Side-chain swaps in a minibinder against a DUF4160 protein

How can one binder face accommodate charged, polar and greasy groups lying side by side? That was the problem posed by this site on the DUF4160 domain-containing protein from Caulobacteraceae, where helices bearing basic and hydrophobic side chains adjoin an acidic tail. All structures and outcomes here were predicted by a model, and none was checked by experiment.

Target sequence: MPTIAFFYGIAIRMYFNDHAPAHVHAYHGGLEARFDIATGKMIDGRLGRKQRKIVENWILMYGRELNAAWTAVRNDETPERIPGPDTDHDI

Starting 93-residue minibinder: QDLTVRQDIDEDDGSFIFWVRYEKDGKEFWIFILYDEDNLKFAFKSDPEVEDLVDEFLEKMKEAAKNKNIKERLEEMKKASDEFVEKLKKRLQ

Folding the sequences together gives this model.
Amino acid sequence: MPTIAFFYGIAIRMYFNDHAPAHVHAYHGGLEARFDIATGKMIDGRLGRKQRKIVENWILMYGRELNAAWTAVRNDETPERIPGPDTDHDI
Amino acid sequence: QDLTVRQDIDEDDGSFIFWVRYEKDGKEFWIFILYDEDNLKFAFKSDPEVEDLVDEFLEKMKEAAKNKNIKERLEEMKKASDEFVEKLKKRLQ
Repeated sequence: MPTIAFFYGIAIRMYFNDHAPAHVHAYHGGLEARFDIATGKMIDGRLGRKQRKIVENWILMYGRELNAAWTAVRNDETPERIPGPDTDHDI
Repeated sequence: QDLTVRQDIDEDDGSFIFWVRYEKDGKEFWIFILYDEDNLKFAFKSDPEVEDLVDEFLEKMKEAAKNKNIKERLEEMKKASDEFVEKLKKRLQ
């Protein structure tokens, strides 16, 4: 179960043996929710309202990278890490 | 084209999310704004080509964040972000 991103205290994970449709698991504050990669919408579970908004927008921002990560886990390969919105490079 | 923009405005709780990402041929920059509960947070990965536009935009967001009226603040933030996107499009063409 690789962690593919972490931002604002939210861990984003994919599982090698998970079922379609393509999705991620988001964890925050002891809560867990699954999100559809194509739509950015929460499939089930719970997150705080702010965390859900951040995750939805992040998924839609990084859709290409997330689809590549899903393909990788379906091929039993380690997916690439994806940036979060608090990993700035103040240069 | 190579510019992706997300804007998520909630007039009920006064929250504002804005996110722009540019990615082409290994060149990337992005700006993320989160306003929630009277707190403005931002993060960015800059690029010298657009640094002046980013600086101007962040100053406008900081000024808008001072407005205590929710609807006025959200309109100011939306206006500043829309103008920023248009300036980016022109600069990057």

Each mutant was made from the current lead, initially the starting design, and compared with it.

In silico, R6Y+D10I lowered predicted affinity sharply. Binder Arg6 had hydrogen-bonded to target Asn57 and rested against Leu60 and Met61, while binder Asp10 had paired with target Arg49 and Lys53. The mutant could not be placed reliably, and either loss could have been responsible.

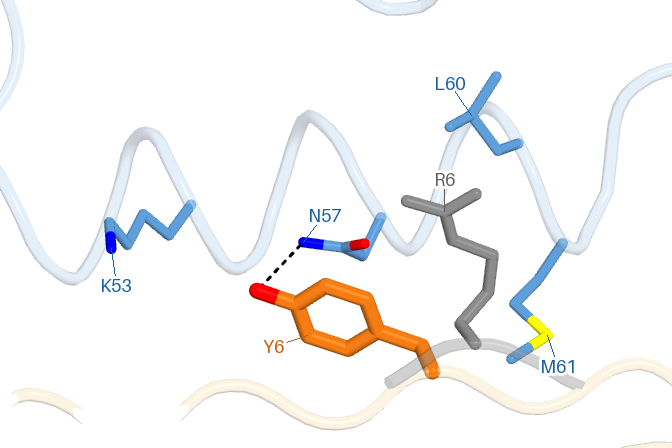
R6Y near target Lys53, Asn57, Leu60 and Met61, with the old side chain gray, the new one orange and target residues blue. In every panel, a dashed line is a polar contact in that particular model; the text goes by what most predictions agree on, which may be fewer bonds.

D8A+D13P probably left the binder holding less tightly, according to the model. The swaps removed binder Asp8's hydrogen bond to target Asn57 and binder Asp13's salt bridges to target Arg49 and Lys53. No dependable pose emerged to show what replaced them.

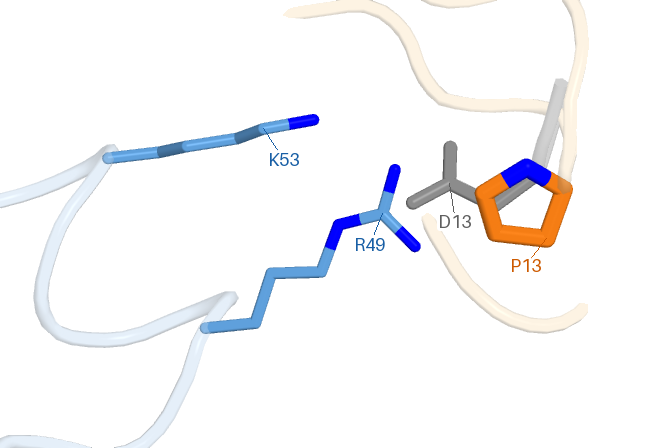
D13P beside target Arg49 and Lys53.

With W30R, the binder was predicted to bind more strongly, and this mutant became the current lead. On the binder's third strand, Trp30 had lain against target Pro85, whereas arginine hydrogen-bonded to the backbone of target Thr87. Binder Ala43 and Phe44 also gained contacts with target Asp86 and Asp90, respectively. A flexible, positive donor plausibly suited the acidic tail.

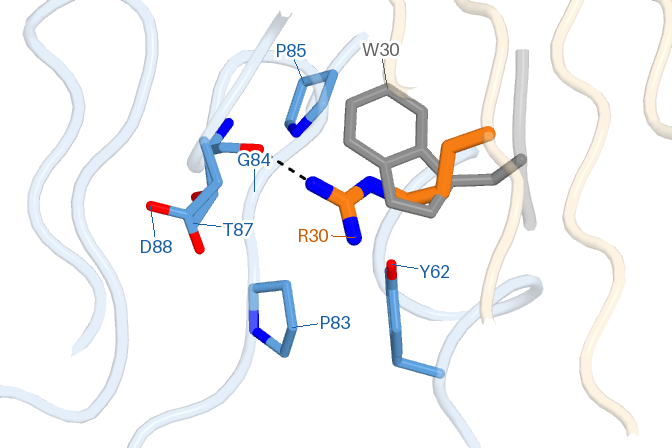
W30R among target Tyr62, Pro85, Thr87 and Asp88.

R6N+D8T+F32W raised computed affinity, and all three swaps were carried forward. Binder Phe32 had touched target Tyr8 and Pro85; tryptophan hydrogen-bonded to Tyr8 and spread across Ile54, Asn57, Met61 and Pro85. Binder Thr8 kept the hydrogen bond to target Asn57 and added contact with Lys53, while binder Asn6 gave up most of arginine's contacts. The pose shifted too, so no single swap could be credited.

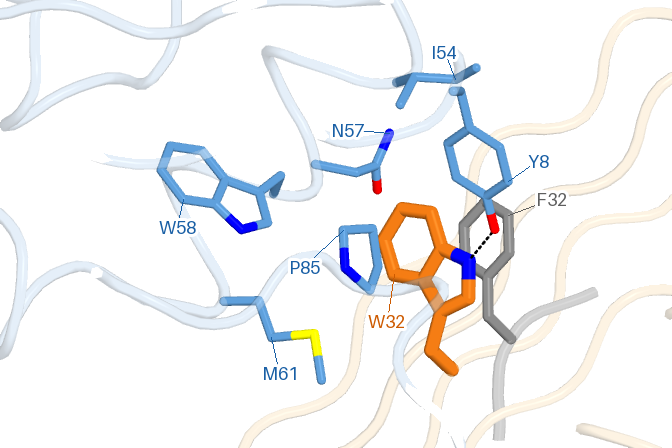
F32W among target Tyr8, Ile54, Asn57, Met61 and Pro85.

V5S+K45N was expected to leave the binder holding more tightly, and both swaps joined the current lead. Before and after, binder position 5 had no persistent target contact and position 45 only grazed target His89. Binder Asn6 gained a hydrogen bond to target Asn57 amid other rearrangements, but the swapped residues' own contacts did not explain the gain.

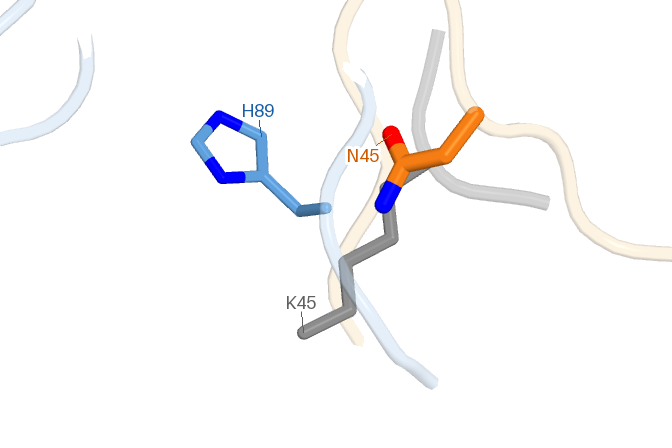
K45N beside target His89.

The D13W+S15E+R21D mutant was modelled as binding far more weakly than the current lead. Binder Trp13 leaned on target Arg49, where aspartate had bridged Arg49 and Lys53. Binder Glu15 paired with target Arg49 in place of serine's hydrogen bond to Lys53. Binder Asp21 paired with target Arg64 but lost arginine's contacts with Met61, Tyr62 and Glu65. The new salt bridges apparently did not compensate.

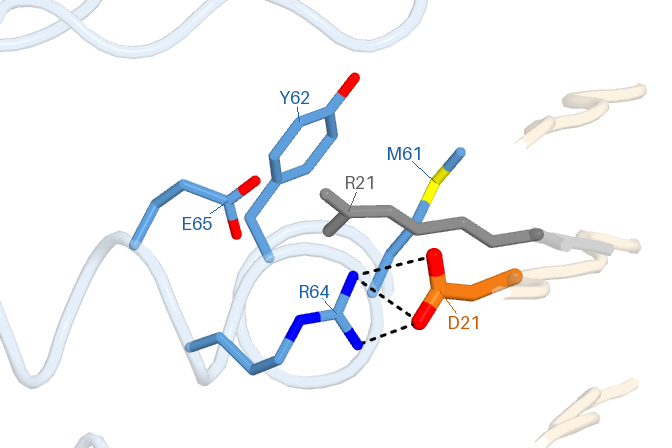
R21D near target Met61, Tyr62, Arg64 and Glu65.

In silico, D36H lowered predicted affinity. Binder His36 still lay against target Lys50, but aspartate's salt bridge was gone. Histidine is mostly neutral, which suggested that the charge mattered beyond simple contact.

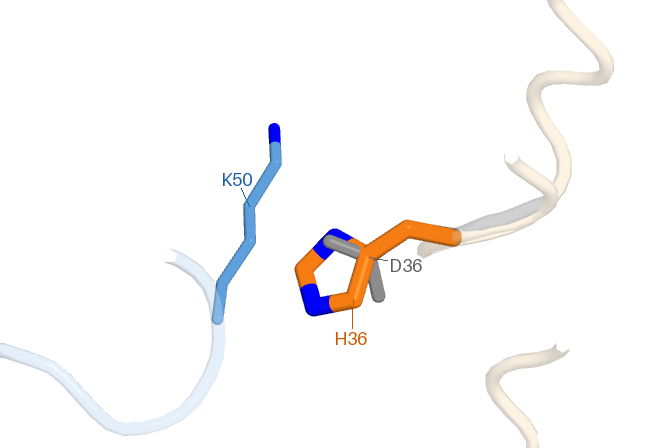
D36H beside target Lys50.

By the model's estimate, D10L left the binder holding much less tightly. Binder Asp10, on the first strand, had bridged target Arg49 and Lys53, and the mutant had no trustworthy pose. Leucine resembles aspartate in shape but cannot balance those positive charges, a likely reason for the drop.

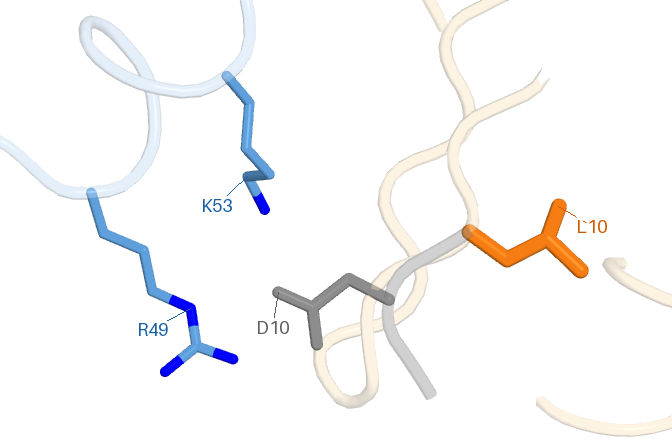
D10L, laid onto the earlier design's pose, beside target Arg49 and Lys53.

With D2N+D12E, the binder was predicted to bind about as strongly as the current lead, which stayed in place. Binder position 2 remained off the interface, and Glu12 in the binder's loop kept aspartate's salt bridge to target Arg49.

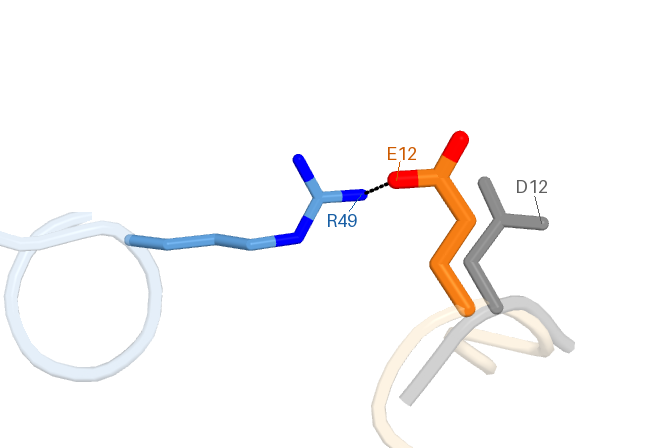
D12E beside target Arg49.

W32M lowered computed affinity steeply. Binder Met32 touched target Asn57, Met61 and Pro85, but lost the packing against Tyr8 and Ile54 and the hydrogen bond to Tyr8. A flexible hydrophobic chain seemed a poor substitute for a broad ring with an NH donor.

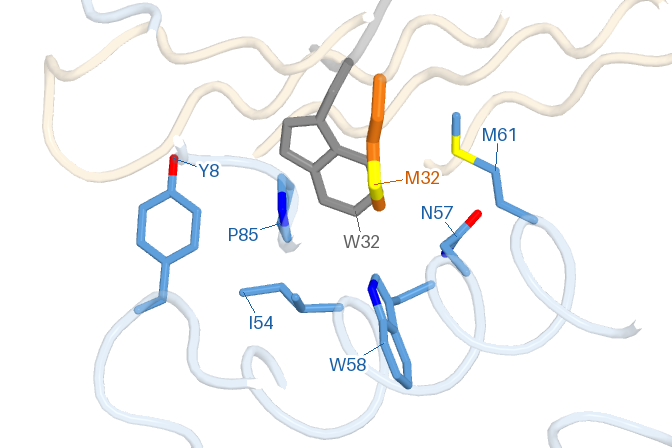
W32M among target Tyr8, Ile54, Asn57, Met61 and Pro85.

R30Y was expected to loosen binding. In the current lead, binder Arg30 lay against target Met61 and His89 and hydrogen-bonded to Tyr62 and His89. Tyrosine kept only the Met61 contact, perhaps because its rigid ring could not span helix and tail.

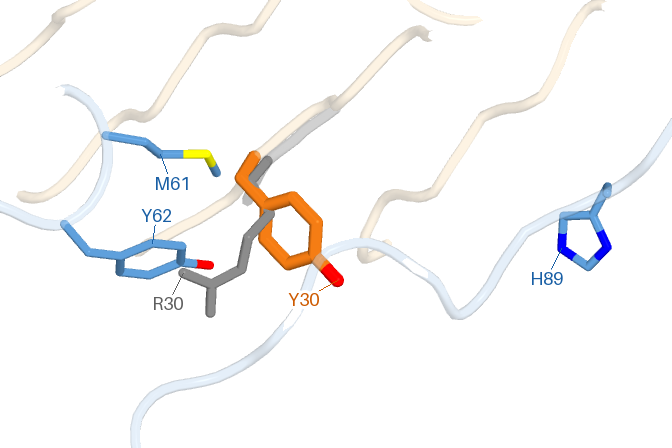
R30Y near target Met61, Tyr62 and His89.

The D12E+E28P+A43S mutant roughly matched the current lead in predicted strength and was not kept. Binder Glu12 only brushed target Arg49 this time, so that salt bridge looked dispensable. Binder position 28 still had no lasting contact, and Ser43 sat against target Asp86 as alanine had.

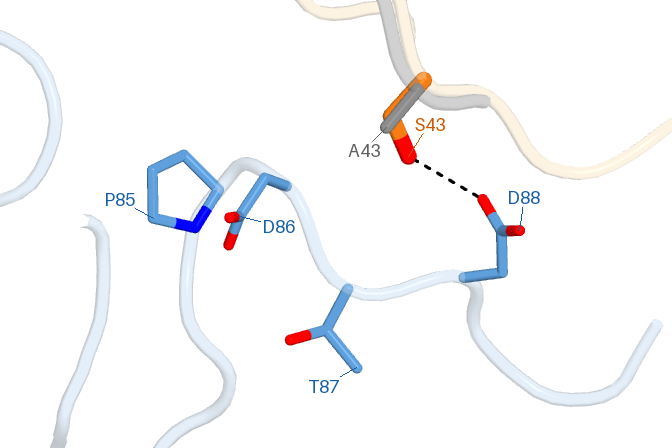
A43S near target Pro85, Asp86, Thr87 and Asp88.

In silico, D13N+I17V+E23H greatly reduced predicted affinity. Binder Asn13 lost the salt bridges to target Arg49 and Lys53, and binder His23 lost the one to target Arg64. On the binder's second strand, Ile17 had covered target Lys53, Ile54 and Asn57, but the shorter valine reached only Asn57. The costs of lost charge and lost packing could not be separated.

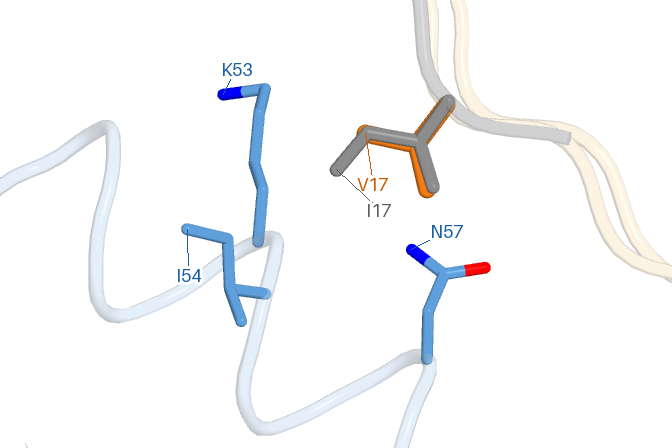
I17V near target Lys53, Ile54 and Asn57.

W32F probably left the binder holding far less tightly, according to the model. Binder Phe32 retained target Pro85 but lost Tyr8, Ile54 and Asn57. This reversal isolated one of the earlier three swaps, and suggested that tryptophan's larger surface, its hydrogen bond or both mattered more than aromatic character alone.

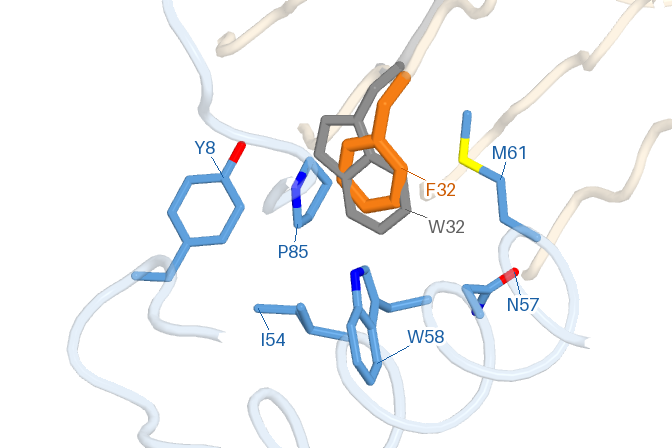
W32F among target Tyr8, Ile54, Asn57 and Pro85.

With E28P+I31V+A43S, modelled binding was about as strong as before, and the current lead stood. Each new binder residue behaved like its predecessor: Pro28 made no stable contact, Val31 skimmed target Met61, and Ser43 rested on target Asp86.

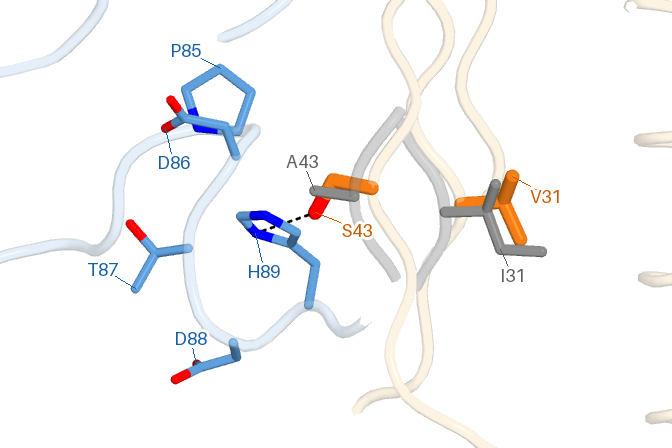
A43S and I31V with target Pro85, Asp86, Asp88 and His89.

K41N+A43S left computed affinity essentially unaltered and was not retained. Binder Asn41 lost lysine's faint contact with target Tyr8. Binder Ser43 added a hydrogen bond to the backbone of target Asp88, while binder Phe44 lost its backbone bond to that residue, possibly an even trade.

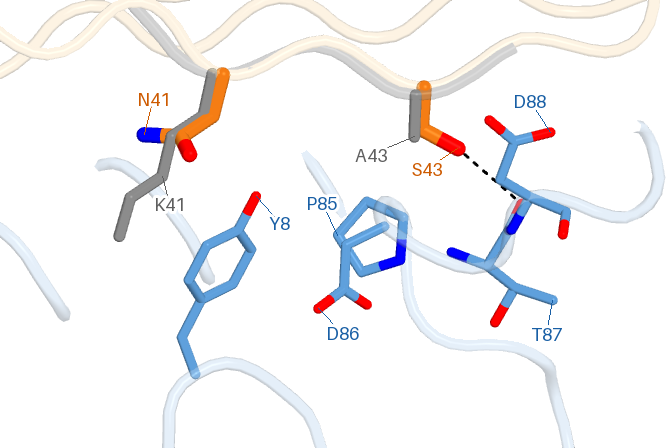
A43S and K41N with target Tyr8, Asp86 and Asp88.

D12E+E28P+D47N was expected to leave the binder holding about as tightly, so the current lead remained. Binder Glu12 preserved the salt bridge to target Arg49, binder Pro28 came just within reach of target Ile91, and binder position 47 stayed clear of the interface.

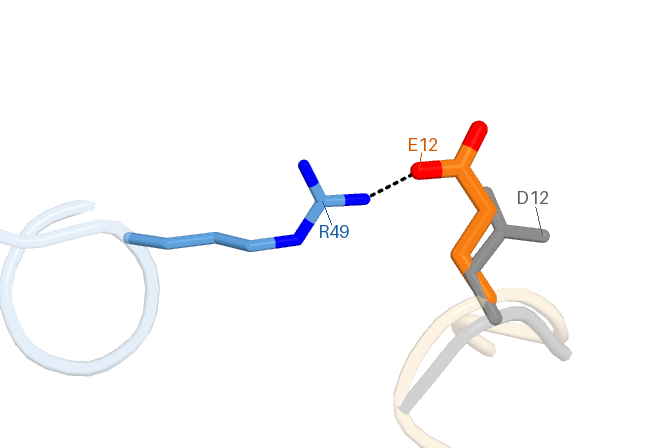
D12E next to target Arg49.

The D13P+E23A+S46D mutant was predicted to bind far more weakly than the current lead. Binder Pro13 and Ala23 lost the salt bridges to target Arg49, Lys53 and Arg64, and binder Asp12 and Ser15 lost their partners too. Binder position 46 went from grazing target Ile91 to grazing Asp90. The missing charge pairs were a likely cause, though no swap was isolated.

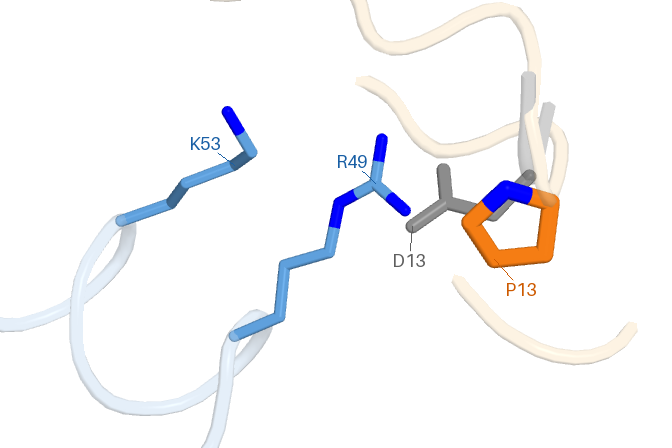
D13P next to target Arg49 and Lys53.

The best design overall carried V5S+R6N+D8T+W30R+F32W+K45N. It was predicted to bind far better than the start, with a confidently modelled interface.

Final sequence: QDLTSNQTIDEDDGSFIFWVRYEKDGKEFRIWILYDEDNLKFAFNSDPEVEDLVDEFLEKMKEAAKNKNIKERLEEMKKASDEFVEKLKKRLQ

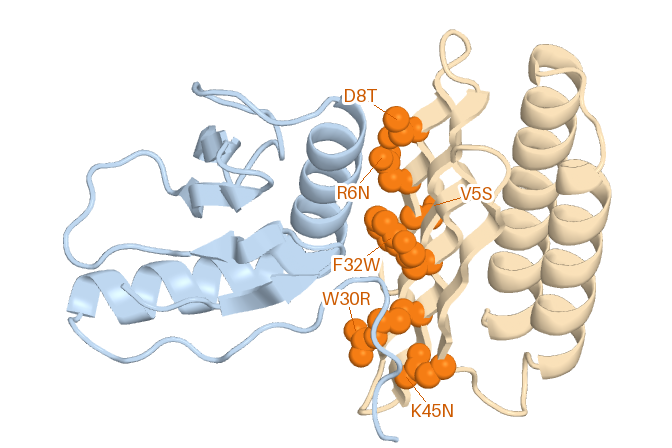
The whole final complex, with the target pale blue, the binder pale orange and side chains that differ from the start as orange spheres.

The predictions favored a binder with a packed center and charged edges. At the center they preferred tryptophan at binder position 32, against target Tyr8, Ile54, Asn57 and Pro85, over phenylalanine or methionine. Binder Ile17 and Trp19 covered the target helix, although Ile17 was never swapped alone and Trp19 was never varied. Small polar residues at binder positions 6 and 8 hydrogen-bonded to target Asn57. At binder position 30, arginine linking target Tyr62 and His89 fared better than either aromatic residue tried.

At the edges, the predictions favored aspartate at binder position 10, facing target Arg49 and Lys53, and at binder position 36, facing target Lys50. Acids at binder positions 13 and 23 also looked useful, on the evidence of combined swaps only. The swaps tried at binder positions 2, 12, 28, 31, 41, 43 and 47 made little difference. The changes to avoid, by these predictions, were shrinking the binder's Trp32 and stripping negative charge from opposite the target's basic patch.